Engineer: The target is a DUF4348 domain-containing protein from Prevotellaceae, possibly just one domain of it, and the binder is a 76-residue minibinder.

Target sequence: MTGKTTFYDFFKKFASDSCFQRKHILFPLKIIYEGYDYEETDSILHISKSDWIYTNFNDSIIDGQKIMLKVDTMTHTVILKGYDSGIYMKYLFKTDKRSWILFQIDDYSN

Starting binder: MEALRFLERRYVEFGGVTFVLEEYRDEEAGEYVAKFYAENNPSIYASFRVKRRSRVMRVAKRILGLFRRHRIRLLR

In silico complex, binder last:
């Protein structure tokens, strides 16, 4: 209702404001990397608040790689995909009170 | 949480950082469970499961790549 931020408006601020970004992440943040083989399950990496490094989603280059960004407002997911690299990551958000919070990253990168 | 039986603790050197690899057996799931973290910063850790114990070190080495990709303060 009144006072609830749409995901798109939330993400615009999340993408560009380092203090706001860190305040809207559920720590410890889980990063999940799926196993390739039936004998290996998911690997789960946990990141604490103190280890988080601001990610500028408005930058077309991340870690030296050209990135395409897609915002999926239906699933509240931000997708990063490399143009000529194997980068493929999904940032998963959920509602938190009257706003949003990043609660998981799924890393499909090669 | 499932009951895990501790098996072994090993140390892995990478990029001037000592990592700790703790191995467990989950008899109910028929799997080996591992926790993998930097000795100097255990708040940064990963966990994984494998069906064969011989796979533990291979997966641990792959996780070093995840630490680097996500810009974790383990290496300069």

What does the site look like?

Analyst: The target offers an exposed strand around Ile44 to His46, an acidic loop containing Asp37, Glu39 and Glu40, and a largely hydrophobic patch of Ile31, Tyr33, Leu45 and Met89 beside Asp107. The binder lays its fourth strand along that strand and its helix across the loop and patch. All structures and binding effects here are computed, so they may be mistaken.

Engineer: The first trial is Arg55→Gln, in the binder's helix. How does it fare?

Analyst: It ranks about the same, so the start remains the working design. Arg55 forms salt bridges with the target's Asp37, Glu39 and Glu40, which neutral glutamine cannot do. The variant has no reliable modelled placement, however, so contacts cannot explain the tie.

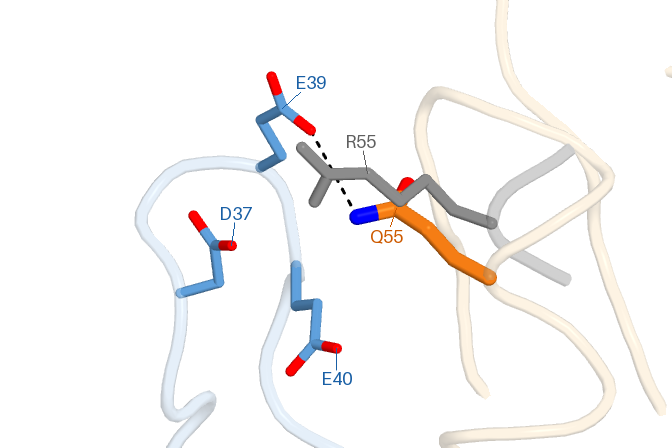
Binder edit Arg55→Gln, with the old side chain gray, the new one orange, and target Asp37, Glu39 and Glu40 blue. Here and below, any dashes link polar atoms that lie close in one sampled model; the text goes by what most predictions agree on, which may be fewer bonds.

Engineer: What about Ile63→Asp, further along the helix?

Analyst: That is predicted to improve binding and is carried forward. Isoleucine only rests against the target's Ser43, whereas aspartate hydrogen-bonds to it, and the binder's Arg62 now does too. A polar partner probably suits that hydroxyl, although the binder's Arg49 loses its backbone pairing with target Thr41.

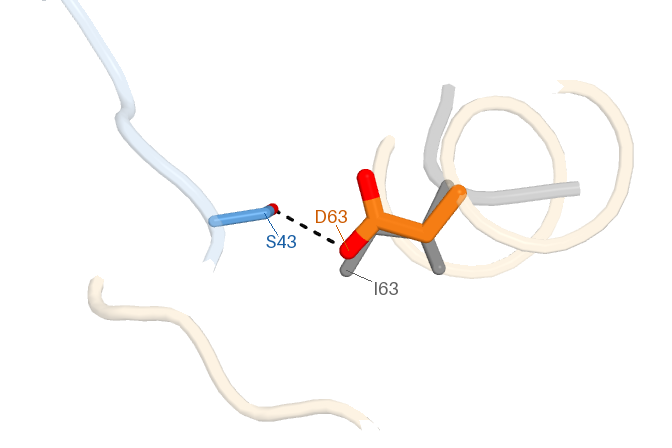
Binder edit Ile63→Asp beside target Ser43.

Engineer: And Leu66→Asn in the helix, with Arg73→Tyr in the tail?

Analyst: The ranking hardly moves, and neither is kept. Leu66 touches the target's Tyr33 and Leu45, while asparagine retains only Tyr33. Tyr73 gives up arginine's contact with target Ile53. The binder also repositions and regains backbone bonds to target Thr41 and Glu39, which may offset the losses.

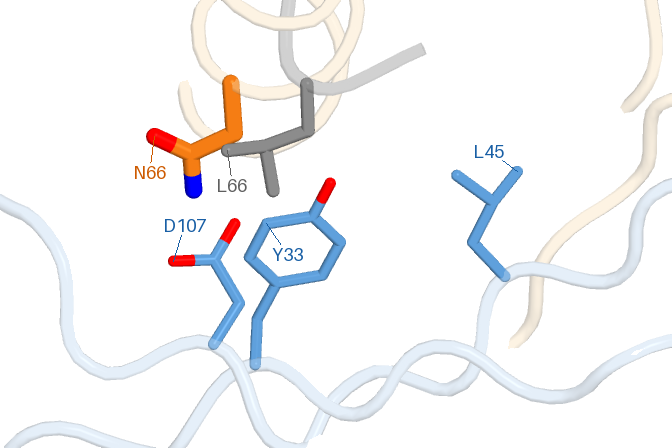
Binder edit Leu66→Asn with target Tyr33, Leu45 and Asp107.

Engineer: What does Arg49→Ala do in the fourth strand?

Analyst: It ranks better and joins the working design. Arg49 only grazes the target's Thr41 and Asp42, but alanine sits against Thr41 and restores the backbone hydrogen bonds. The binder's Lys51 also pairs with target Glu39 again. Arginine makes those same Thr41 bonds in the starting design, so a small side chain may simply make the pairing easier.

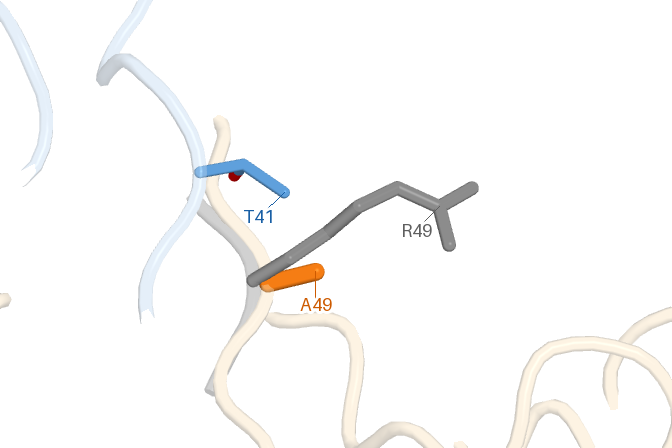
Binder edit Arg49→Ala beside target Thr41.

Engineer: How about Ile44→Val and Lys51→Asn, in the loops flanking that strand?

Analyst: Together they are predicted to impair binding severely and are dropped. In the working design, Ile44 touches the target's Asp51, and Lys51 lies against target Glu39 with their backbones bonded. The variant cannot be placed with confidence, and neither edit can be blamed individually.

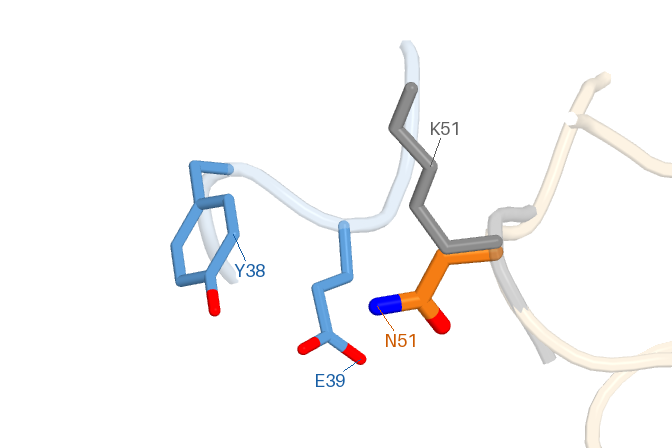
Binder edit Lys51→Asn, overlaid on the earlier design's pose, with target Tyr38 and Glu39.

Engineer: What comes of Ala46→Val in the strand, with Arg73→Pro?

Analyst: This pair ranks better, and both stay. Valine keeps alanine's contact with the target's Leu45, and proline keeps arginine's with target Ile53. The binder's Ser47 gains a hydrogen bond to target His46. Valine favors strands and offers more hydrophobic surface, while proline stiffens a tail, so either could be responsible.

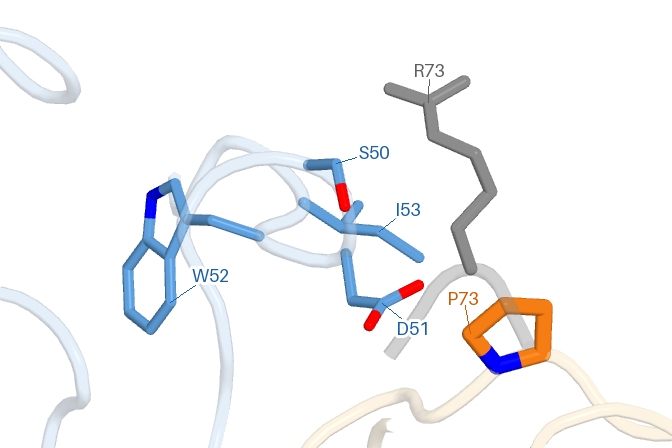
Binder edit Arg73→Pro with target Ser50, Asp51, Trp52 and Ile53.

Engineer: What if the helix takes Asp63→Tyr?

Analyst: Predicted binding is essentially unchanged, so aspartate remains. Tyrosine also hydrogen-bonds to the target's Ser43 and adds contact with target Tyr33, but the binder's Arg62 loses its hold on both. This suggests that a hydrogen bond at binder position 63 matters more than a negative charge.

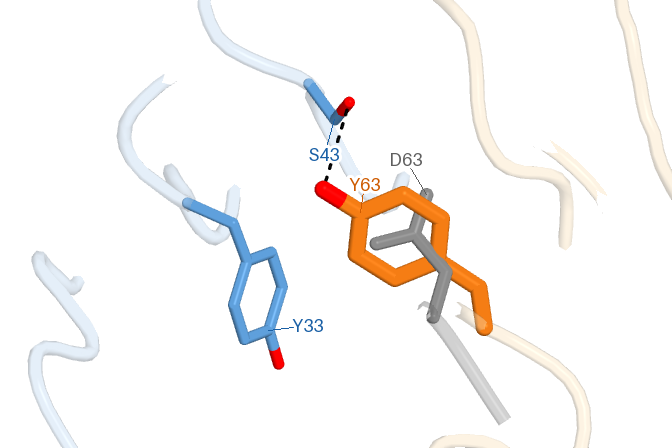
Binder edit Asp63→Tyr with target Tyr33 and Ser43.

Engineer: And Glu31→Arg in the third strand, with Ser47→Thr in the fourth?

Analyst: They are predicted to improve binding, and the working design takes both. Glu31 has no lasting contact, whereas arginine reaches the backbone of the target's Tyr38 and Glu39. Threonine preserves serine's backbone pairing with target Ile44 and its hydrogen bond to His46. A positive charge plausibly suits the acidic loop, and threonine suits a strand, but their contributions cannot be separated.

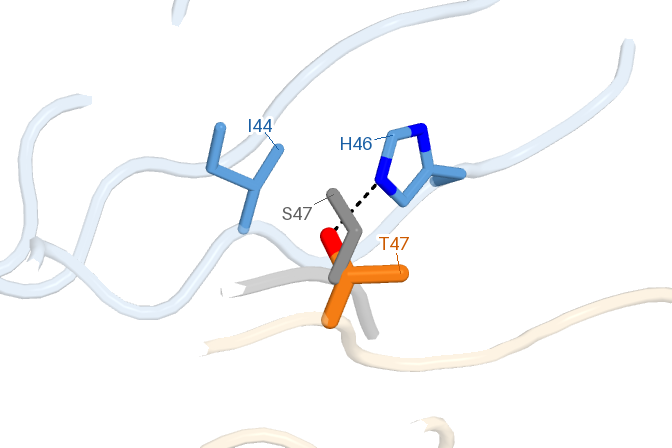
Binder edit Ser47→Thr with target Ile44 and His46.

Engineer: How do Ile44→Ala, Phe48→Tyr and Lys51→Leu do, in and around the fourth strand?

Analyst: The combination ranks better and is adopted. Ile44 leans on the target's Leu45 and Asp51, which alanine merely brushes. Tyr48 still meets target Ser43, and Leu51 retains lysine's backbone bond and contact with target Glu39, so those need no positive charge. Elsewhere, the binder's Asn41 gains a hydrogen bond to target Asp51, and its Arg71 gains one to the backbone of target Ile53. A smaller residue 44 may let that end settle, though no edit is isolated.

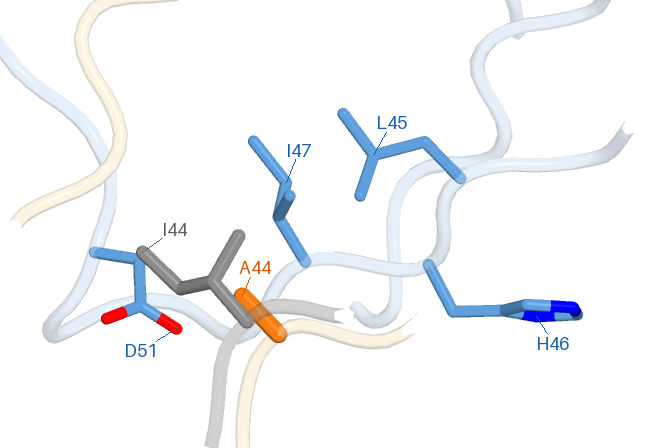
Binder edit Ile44→Ala with target Leu45, His46, Ile47 and Asp51.

Engineer: What about Gly15→Glu in a loop, with Tyr48→Phe?

Analyst: There is no real change in rank, and neither is retained. Binder position 15 has no persistent target contact either way, and phenylalanine meets the target's Ser43 as tyrosine does. The tyrosine hydroxyl appears dispensable.

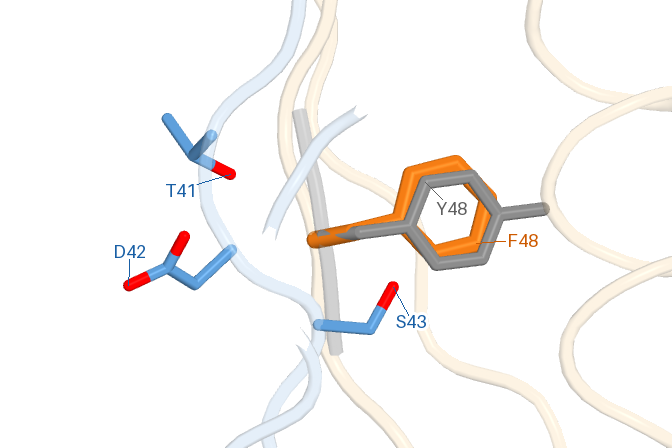
Binder edit Tyr48→Phe with target Thr41, Asp42 and Ser43.

Engineer: And Ala34→Gly, in the third strand?

Analyst: It ranks level with the working design, which keeps alanine. Neither residue engages the target. The binder's Arg31 picks up a hydrogen bond to the backbone of target Glu39, without evident benefit.

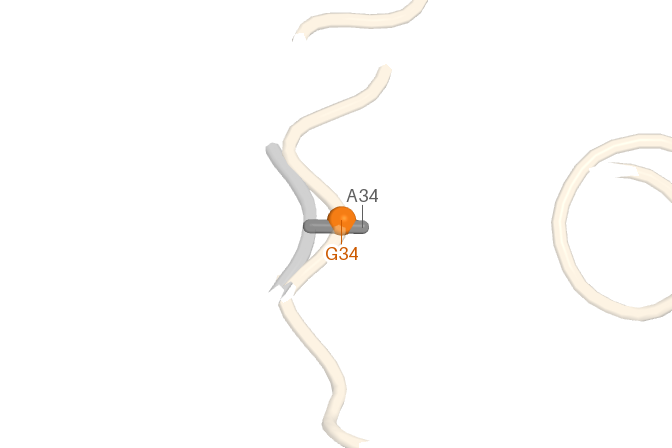
Binder edit Ala34→Gly, with no target residue near enough to draw.

Engineer: What happens with Ala44→Val, Tyr45→Trp and Arg58→Tyr, spanning loop, strand and helix?

Analyst: The variant ranks far worse and is discarded. Beforehand, Ala44 makes only glancing contacts, Tyr45 lies against the target's His46 and pairs with its backbone, and Arg58 forms a salt bridge with target Glu40. Afterwards, no dependable pose emerges. Added bulk or lost charge could be the cause. Valine at binder position 44 appears in both steep drops so far, but never alone.

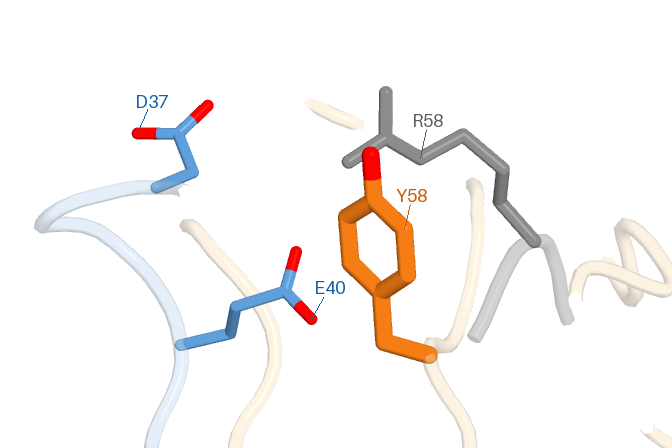
Binder edit Arg58→Tyr, overlaid on the earlier design's pose, with target Asp37 and Glu40.

Engineer: How does Phe67→Met fare in the helix?

Analyst: It is predicted to impair binding sharply, so phenylalanine stays. Both side chains touch the target's Leu45. With methionine, though, the binder's Tyr45 loses its backbone pairing with target His46, and the binder's Asn41 and Ser43 lose their hydrogen bonds to target Asp51. The rigid ring may brace this end of the interface in a way flexible methionine cannot.

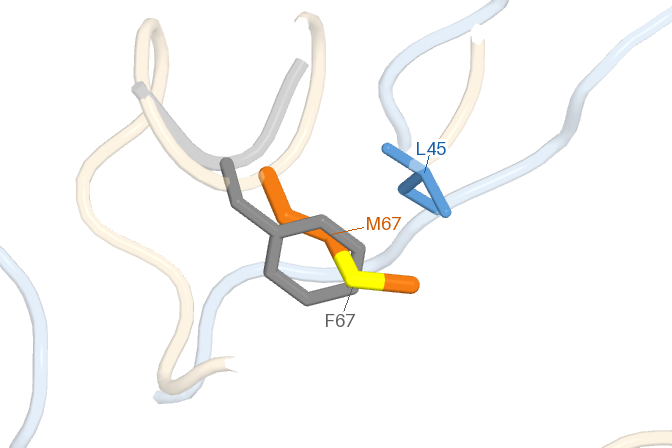
Binder edit Phe67→Met beside target Leu45.

Engineer: And Leu4→Lys, Arg10→Lys and Leu75→Asn, near the binder's two ends?

Analyst: They leave predicted binding much as it is and are not taken up. None of these positions holds onto the target before or after. New contacts elsewhere, including the binder's Arg76 with the backbone of target Ser50, bring no clear gain.

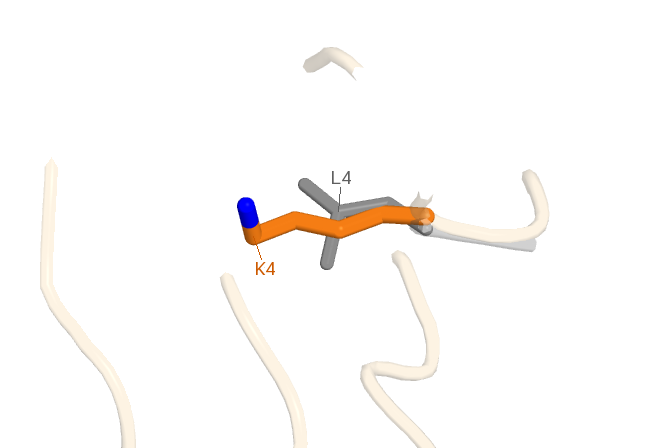
Binder edit Leu4→Lys, with no target residue within drawing range.

Engineer: What about Leu51→Ala after the strand, with Arg69→His in the helix?

Analyst: That ranks much worse, and both are rejected. Leu51 lies against the target's Glu39 and bonds to its backbone, while alanine scarcely reaches it. Arg69 touches target Met89 and Ser109 and forms a salt bridge with Asp107, which shorter, mostly neutral histidine only skims. The binder shifts, and its Ala49 loses the pairing with target Thr41. Either edit, or both, could be loosening the fit.

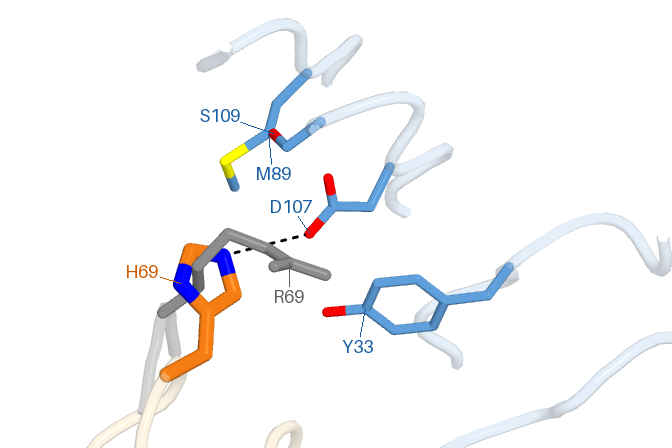
Binder edit Arg69→His with target Tyr33, Met89, Asp107 and Ser109.

Engineer: And Glu22→Asp in the second strand, Ala29→Arg in a loop, and Tyr48→Phe?

Analyst: The rank is about equal, so the working design stands. Binder positions 22 and 29 make no sustained target contact in either form, and either ring at 48 rests against the target's Ser43.

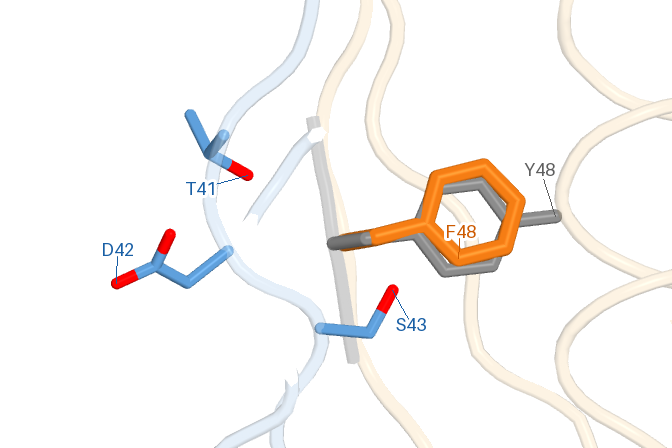
Binder edit Tyr48→Phe near target Thr41, Asp42 and Ser43.

Engineer: Which design is best overall?

Analyst: The one from the ninth trial, which ranks far better than the start and has a confidently predicted interface. It carries Glu31→Arg, Ile44→Ala, Ala46→Val, Ser47→Thr, Phe48→Tyr, Arg49→Ala, Lys51→Leu, Ile63→Asp and Arg73→Pro.

Final binder: MEALRFLERRYVEFGGVTFVLEEYRDEEAGRYVAKFYAENNPSAYVTYAVLRRSRVMRVAKRDLGLFRRHRIPLLR

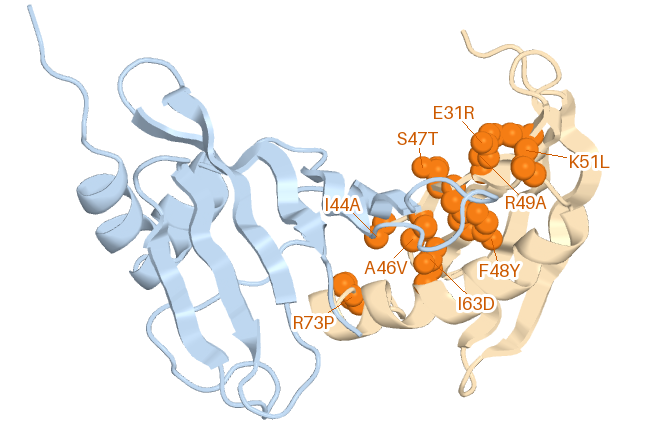
The final complex, with the target pale blue, the binder pale orange, and side chains that differ from the start as orange spheres.

Engineer: So what does this target want from a binder?

Analyst: The predictions favor backbone pairing from binder positions 45, 47, 49 and 51 to the target's His46, Ile44, Thr41 and Glu39. That goes best with a small side chain at 49, and accepts either phenylalanine or tyrosine at 48. Valine at 46, threonine at 47, alanine at 44 and leucine at 51 are favored only as parts of combined edits.

On the binder's helix, the predictions favor a hydrogen-bonding residue at 63 for target Ser43, and phenylalanine at 67 against target Leu45, with the binder's Leu66, His70 and Ile72 covering the surrounding patch. Binder arginines 52, 55, 58 and 62 meet the acidic loop, and Arg69 meets target Asp107, although replacing Arg55 early on leaves the rank unchanged.

The clearest thing to avoid is methionine at binder position 67. Combinations that put valine at 44, enlarge 45 while removing the charge at 58, or shorten both 51 and 69 also rank poorly, and edits that stay clear of the interface bring no predicted gain.